# Side-chain changes in a nanobody against a Luteibacter DUF6968 protein

The nanobody covered a surface of the Luteibacter DUF6968 family protein where helical segments adjoin a glycine-rich loop near the C-terminus. Its second complementarity-determining region (CDR2) met a charged helical patch, while CDR3 ran along the loop. All structures and binding effects described here were computed, and none was measured in a laboratory.

Target sequence: MDNLMELGRVIASRSFESERGSIELLIGLPRPYDDGTDYFCPFQLRGIGDEKVRSAGGVDALQALILGIDRAAMYLSGTPEVRDGRLTFLGNLGIGFGPPTP

Starting nanobody sequence: QVQLVESGGGLVQAGGSLRLACIASGRTFSSYFMAWFRQAPGKEREFVAAISPSGASAYYGESVKGRFTISRDNAKNTVYLQMNRLKPEDTAVYFCAAVSPYYQFSPNNGADLFWGQGTQVTVSS

Residues are numbered sequentially along each chain, without an antibody numbering scheme. Every change was made in the binder, and each variant was compared with the reference, meaning the best design up to that point.

## A56G and Y102F

Binder Ala56 rested against target Asp84. Binder Tyr102 lay among target Ala73, Met74, Ser77, Ile95, Phe97 to Pro99 and Thr101, with backbone hydrogen bonds to Gly96 and Phe97. Predicted affinity decreased with A56G and Y102F. The variant could not be placed reliably, so the effects of losing a methyl and a hydroxyl group remained unresolved.

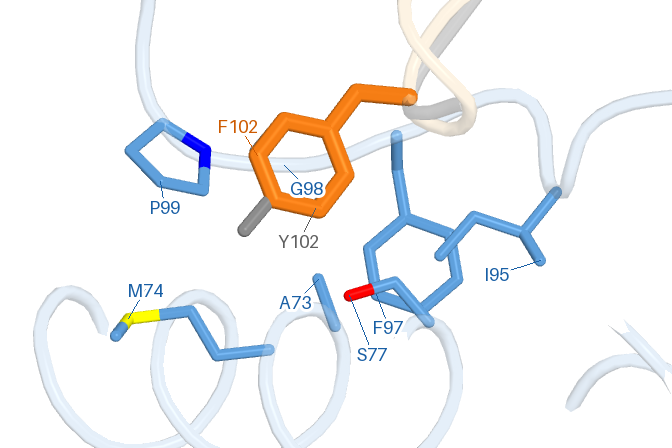
Y102F is shown with the old side chain in gray, the new one in orange and target residues, including Ala73, Met74 and Phe97, in blue. The close-ups each come from a single predicted structure, whose polar contacts are dashed; only those that persist from model to model count as bonds in the text.

## Y103G and S106N

Binder Tyr103 only grazed target Leu93 to Gly96, as binder Ser106 did target Asn92. Together, Y103G and S106N were predicted to boost binding, and both entered the reference. Gly103 made a backbone hydrogen bond with target Ile95, while binder Pro101 lost its own, and Asn106 hydrogen-bonded to target Asn92. Shedding a little-used ring or adding the amide may have helped.

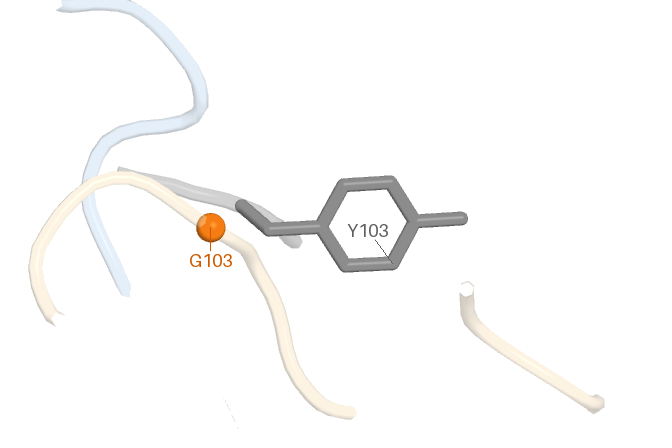
The binder change Y103G is shown with no target residue close enough to draw.

## P53G and Y102G

Glycine replaced both binder Pro53, which leaned on target Arg83, and Tyr102, which sat between the target's helix and loop. Predicted affinity decreased sharply, and no dependable binding mode emerged. Removing both rings probably sacrificed packing and loosened the two CDRs.

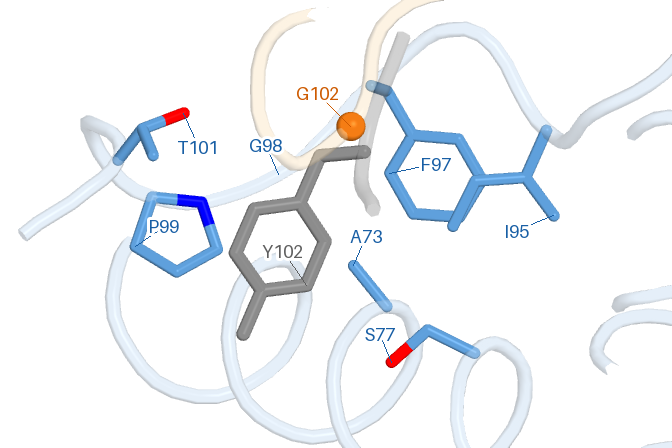
Y102G is overlaid on the earlier pose beside target Ala73, Ser77 and Phe97.

## Y59Q and Y102V

Binder Tyr59 hydrogen-bonded to the backbone of target Gly85 and touched Leu93, while binder Tyr102 reached target Ala73, Met74 and Ser77. Y59Q with Y102V was predicted to diminish binding greatly. The complex was uncertain, but a short, branched valine plausibly could not span the space the ring had filled.

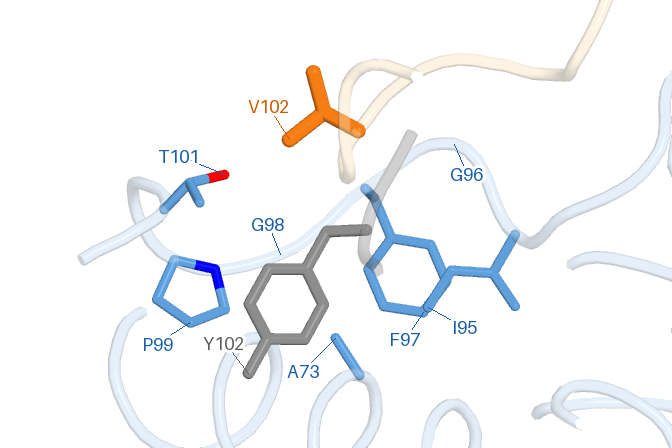
Y102V is overlaid on the earlier pose near target Ala73, Ile95 and Phe97.

## Y102R and Q104Y

Near binder Tyr102 and its helix contacts, Gln104 hydrogen-bonded to the target backbone at Phe89 and Gly94. A large decrease in predicted affinity followed Y102R and Q104Y. No reliable contacts could be assigned. A charge in a mostly nonpolar site, or loss of the glutamine amide, could have been responsible.

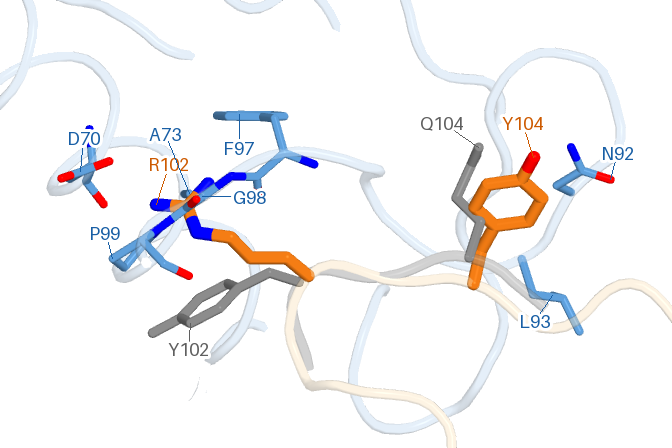
Y102R and Q104Y are superimposed on the earlier pose with target Asp70, Ala73, Asn92 and Phe97.

## P53I and Y102F

Binder Pro53 contacted target Arg83, and binder Tyr102 lay between the target helix and Gly98 and Pro99. With P53I and Y102F, predicted affinity increased greatly, and this variant became the reference.

Ile53 kept the packing and added a backbone hydrogen bond with target Arg83. Phe102 retained the tyrosine's contacts and also reached target Ile95, to which binder Pro101 regained its backbone bond. Unlike proline, isoleucine has a backbone NH to donate, which makes it a plausible source of the gain, although neither change was tested alone.

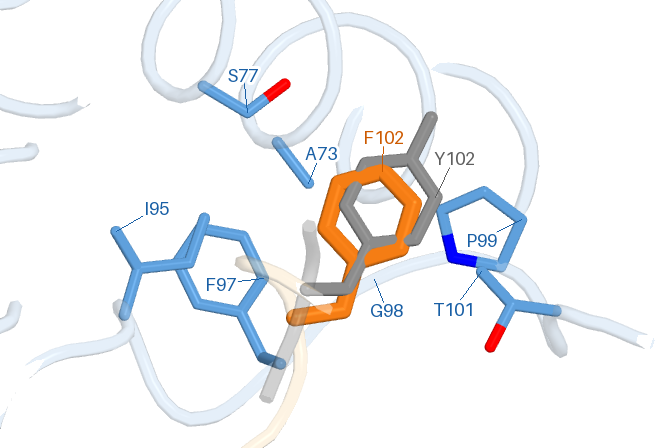
Y102F is shown among target Ala73, Ser77, Ile95 and Phe97.

## S31E and Q104G

Binder Ser31 had no stable contact, whereas Gln104 touched target Phe89 and hydrogen-bonded to Asn92, Leu93 and Gly94. The combination of S31E and Q104G was predicted to diminish binding. Glu31 formed a salt bridge with target Arg83, but Gly104 scarcely reached the loop and binder Gly103 lost both its backbone bonds. The weaker hold on the loop probably outweighed the new charge pair.

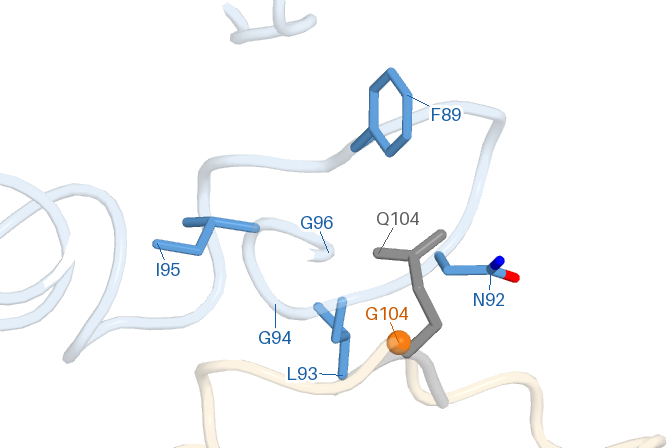
Q104G is shown beside target Phe89 and Asn92 to Gly96.

## S31D and F102N

S31D altered the same free binder serine, and F102N replaced the ring lying against target Ala73, Met74, Ile95 and their neighbors. Predicted affinity decreased. Asp31 formed a salt bridge with target Arg83, while Asn102 kept the backbone bonds and added hydrogen bonds to target Ser77 and Pro99. These polar contacts apparently did not make up for the lost nonpolar packing.

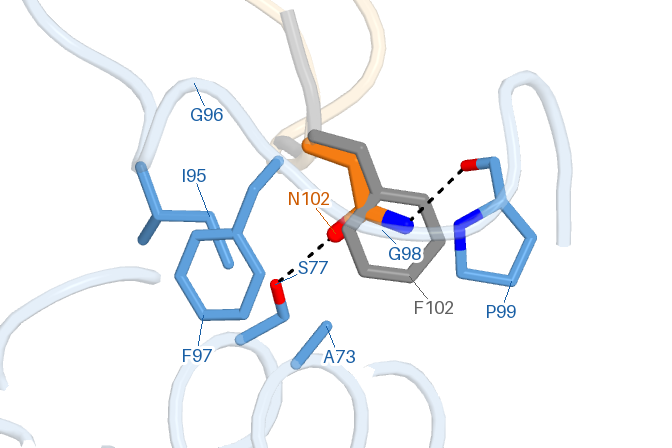
F102N is shown with target Ser77, Phe97, Gly98 and Pro99.

## S54Y and S57Y

Binder Ser54 hydrogen-bonded to target Arg83 and Asp84, and binder Ser57 to the Asp84 backbone. Changing both to tyrosine caused a steep decrease in predicted affinity and left the binder's placement uncertain. These close-range bonds probably left little room for large rings.

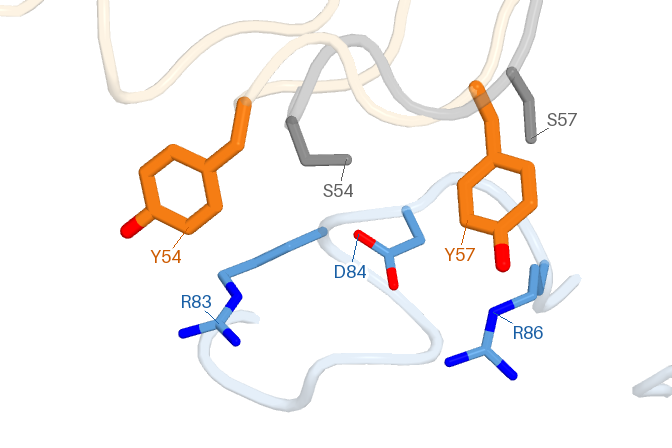
S54Y and S57Y are shown near target Arg83, Asp84 and Arg86.

## I53W and N106S

Binder Ile53 lay against target Arg83, while Asn106 by now only brushed target Asn92. I53W with N106S was predicted to diminish binding severely. Trp53 kept the backbone bond and extended to target Leu93 and Gly94, but binder Pro101 lost its contacts with target Ser77 and Ile95. The bulky indole may have shifted CDR3, though a cost from N106S could not be excluded.

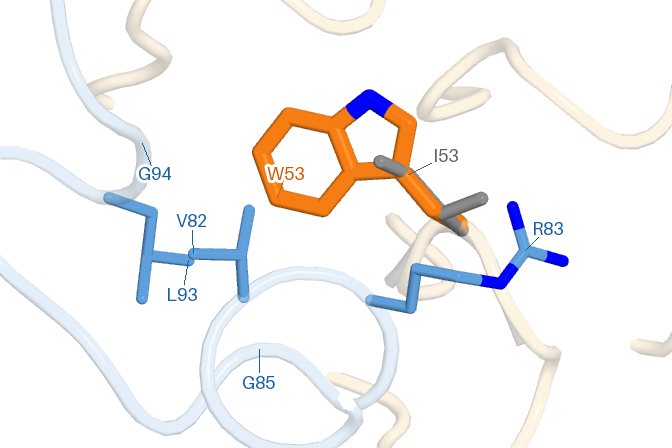
I53W is shown with target Arg83, Leu93 and Gly94.

## S52L and S54D

Binder Ser52 sat against target Asp84, to which binder Ser54 hydrogen-bonded. Predicted affinity decreased greatly with S52L and S54D. No trustworthy arrangement was found. Leucine may have crowded target Asp84, and the new aspartate may have repelled it.

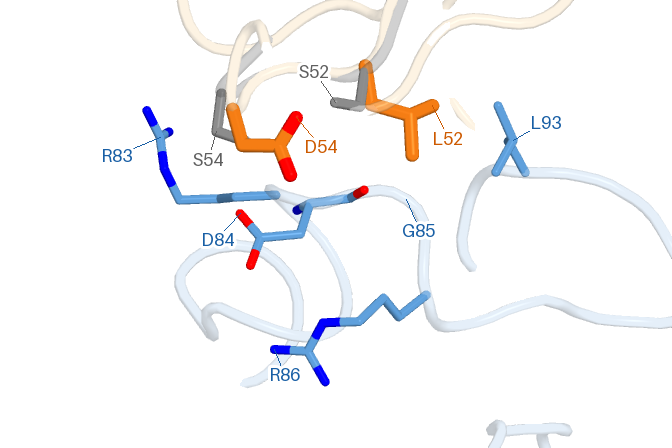
S52L and S54D are overlaid on the earlier pose beside target Arg83 to Arg86.

## F102Y and L113F

Binder Phe102 occupied the site between target Ala73 and Pro99, and binder Leu113 had no lasting target contact. F102Y and L113F increased predicted affinity and were carried forward. Tyr102 touched the same residues as phenylalanine had, Phe113 stayed off the interface, and binder Asn106 settled against target Asn92. The contacts did not clearly explain the gain.

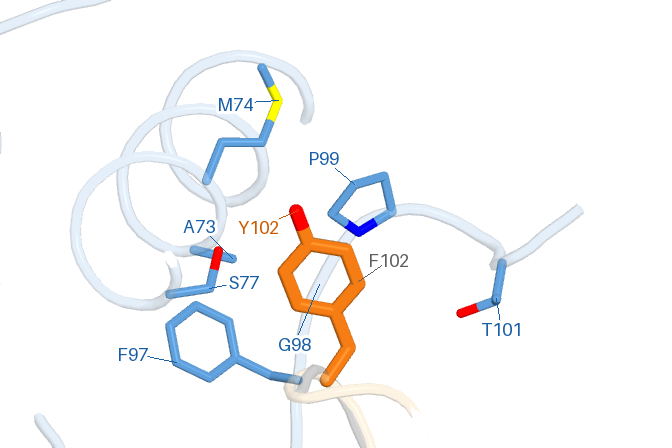
F102Y is shown among target Ala73, Met74, Ser77 and Pro99.

## S52I and Y102K

S52I replaced the binder serine beside target Asp84, and Y102K the ring against target Met74 and Phe97. The pair was predicted to diminish binding strongly, and the complex was poorly defined. Crowding in CDR2 and partial burial of the lysine charge were both possible causes.

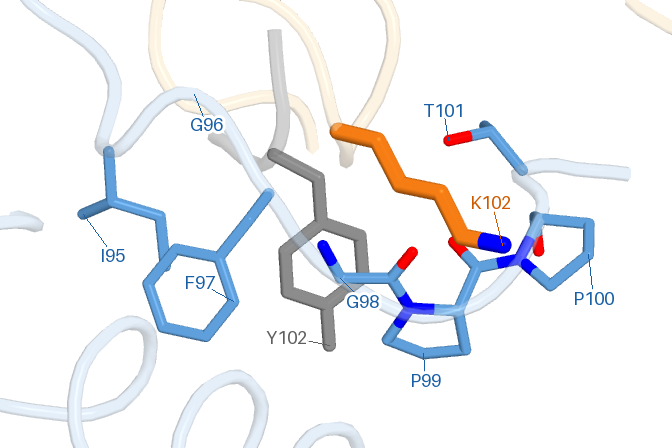
Y102K is superimposed on the earlier pose along target Ile95 to Thr101.

## S30Y and S52Q

Binder Ser30 made only glancing contact with target Arg83, while binder Ser52 abutted target Asp84. With S30Y and S52Q came a large decrease in predicted affinity. No reliable placement emerged, as in the other variants that enlarged Ser52, suggesting that space there was tight.

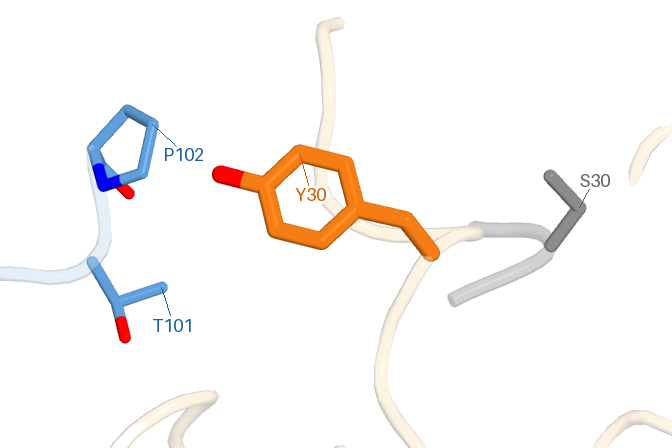
S30Y is overlaid on the earlier pose near target Thr101 and Pro102.

## S100K and P107A

Binder Ser100 hydrogen-bonded to target Thr101, and binder Pro107 skimmed target Asn92. S100K and P107A decreased predicted affinity sharply. Neither new residue held a steady contact, and binder Pro101 lost its hold on target Ser77 and Ile95. The serine's bond or the proline's rigidity may have kept CDR3 aligned.

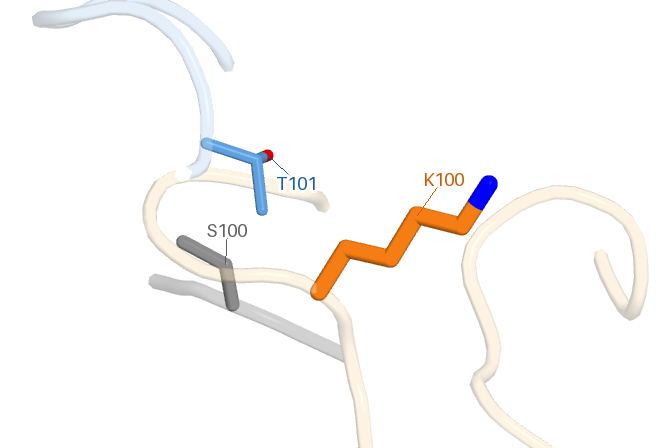
S100K is shown beside target Thr101.

## Y102D and F105M

Binder Tyr102 bridged the target's helix and loop, while Phe105 met target Leu93 through packing and a backbone bond. Binding was predicted to diminish greatly after Y102D and F105M. The new contacts could not be resolved, but the loss of two rings and a carboxylate in a largely nonpolar site were likely liabilities.

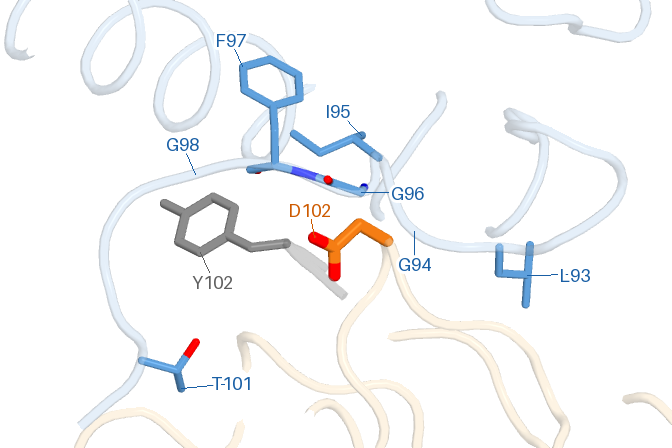
Y102D is superimposed on the earlier pose along target Leu93 to Gly98.

## S30G and S100G

Glycine replaced binder Ser30, at the edge of target Arg83, and binder Ser100, which bonded to target Thr101. Predicted affinity decreased steeply. Gly30 remained marginal, Gly100 lost the hydrogen bond, and binder Pro101 again lost its contacts with target Ser77 and Ile95. The resemblance to the S100K variant suggested that Ser100 helped position its neighbors.

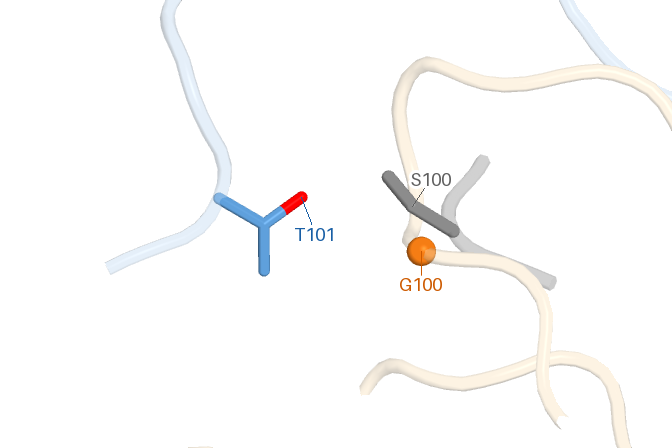
S100G is shown next to target Thr101.

## P101L and Y102S

Binder Pro101 touched target Ser77 and shared a backbone bond with Ile95, and binder Tyr102 lay against both. P101L with Y102S produced a large decrease in predicted affinity. The binding mode was indeterminate, perhaps because CDR3 had lost both a backbone constraint and its broadest packing surface.

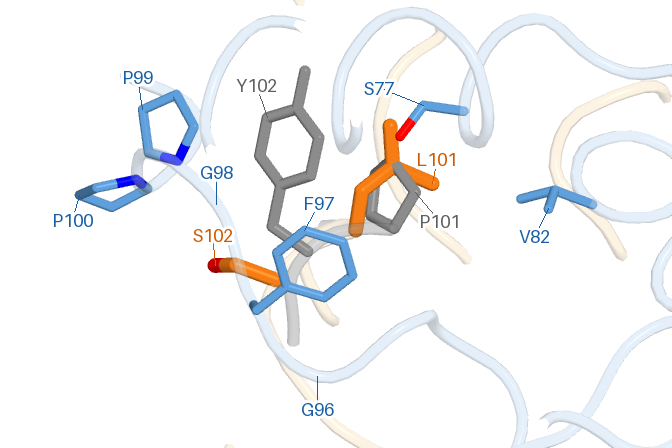
P101L and Y102S are shown with target Ser77, Val82 and Phe97.

## Y59H and G103R

Binder Tyr59 contacted target Gly85 and Leu93, and binder Gly103 paired with the target backbone at Ile95 and Gly96. Predicted affinity was essentially unchanged by Y59H and G103R, and the reference was retained. His59 lost the hydrogen bond and hardly reached target Leu93, while Arg103 kept the bond to target Ile95. Neither original residue appeared indispensable, although opposing effects could have cancelled.

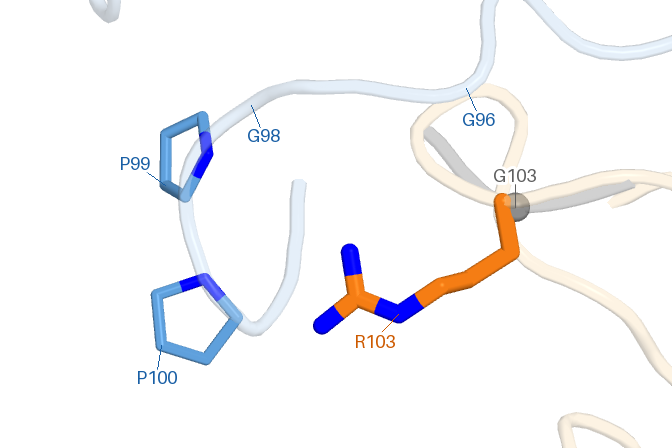
G103R is shown near target Gly96, Gly98, Pro99 and Pro100.

## The final design

The best design overall carried P53I, Y103G, S106N and L113F, with position 102 returned to tyrosine. Its interface was modelled with confidence, and its predicted affinity was far above that of the starting nanobody.

Final nanobody sequence: QVQLVESGGGLVQAGGSLRLACIASGRTFSSYFMAWFRQAPGKEREFVAAISISGASAYYGESVKGRFTISRDNAKNTVYLQMNRLKPEDTAVYFCAAVSPYGQFNPNNGADFFWGQGTQVTVSS

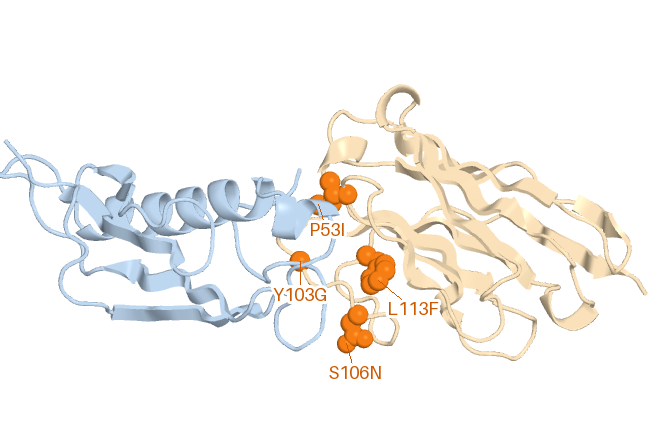
The final complex is shown with the target in pale blue, the binder in pale orange and side chains that differ from the start as orange spheres.

## What the predictions favored

The predictions favored a CDR3 whose backbone, from binder residues 101 to 105, paired with the target loop from Leu93 to Phe97. Binder position 102 suited an aromatic ring, tyrosine or phenylalanine, set between that loop and the helix. Around it, the preferred binder residues were Ser100 for its bond to target Thr101, Pro101 against target Ser77, and Gln104 for its hydrogen bonds to the loop. Binder position 103 accommodated glycine or arginine.

In CDR2, the predictions favored isoleucine at 53, offering moderate bulk and a backbone bond to target Arg83, and small serines at 52, 54 and 57 around target Asp84.

They argued against enlarging those serines, placing tryptophan at binder position 53, or putting small or charged residues at 102. A new salt bridge to target Arg83 did not offset lost CDR3 contacts in either variant that formed one. Because changes always came in pairs, these preferences are inferences, best supported at binder positions 52 and 102, where several variants agreed.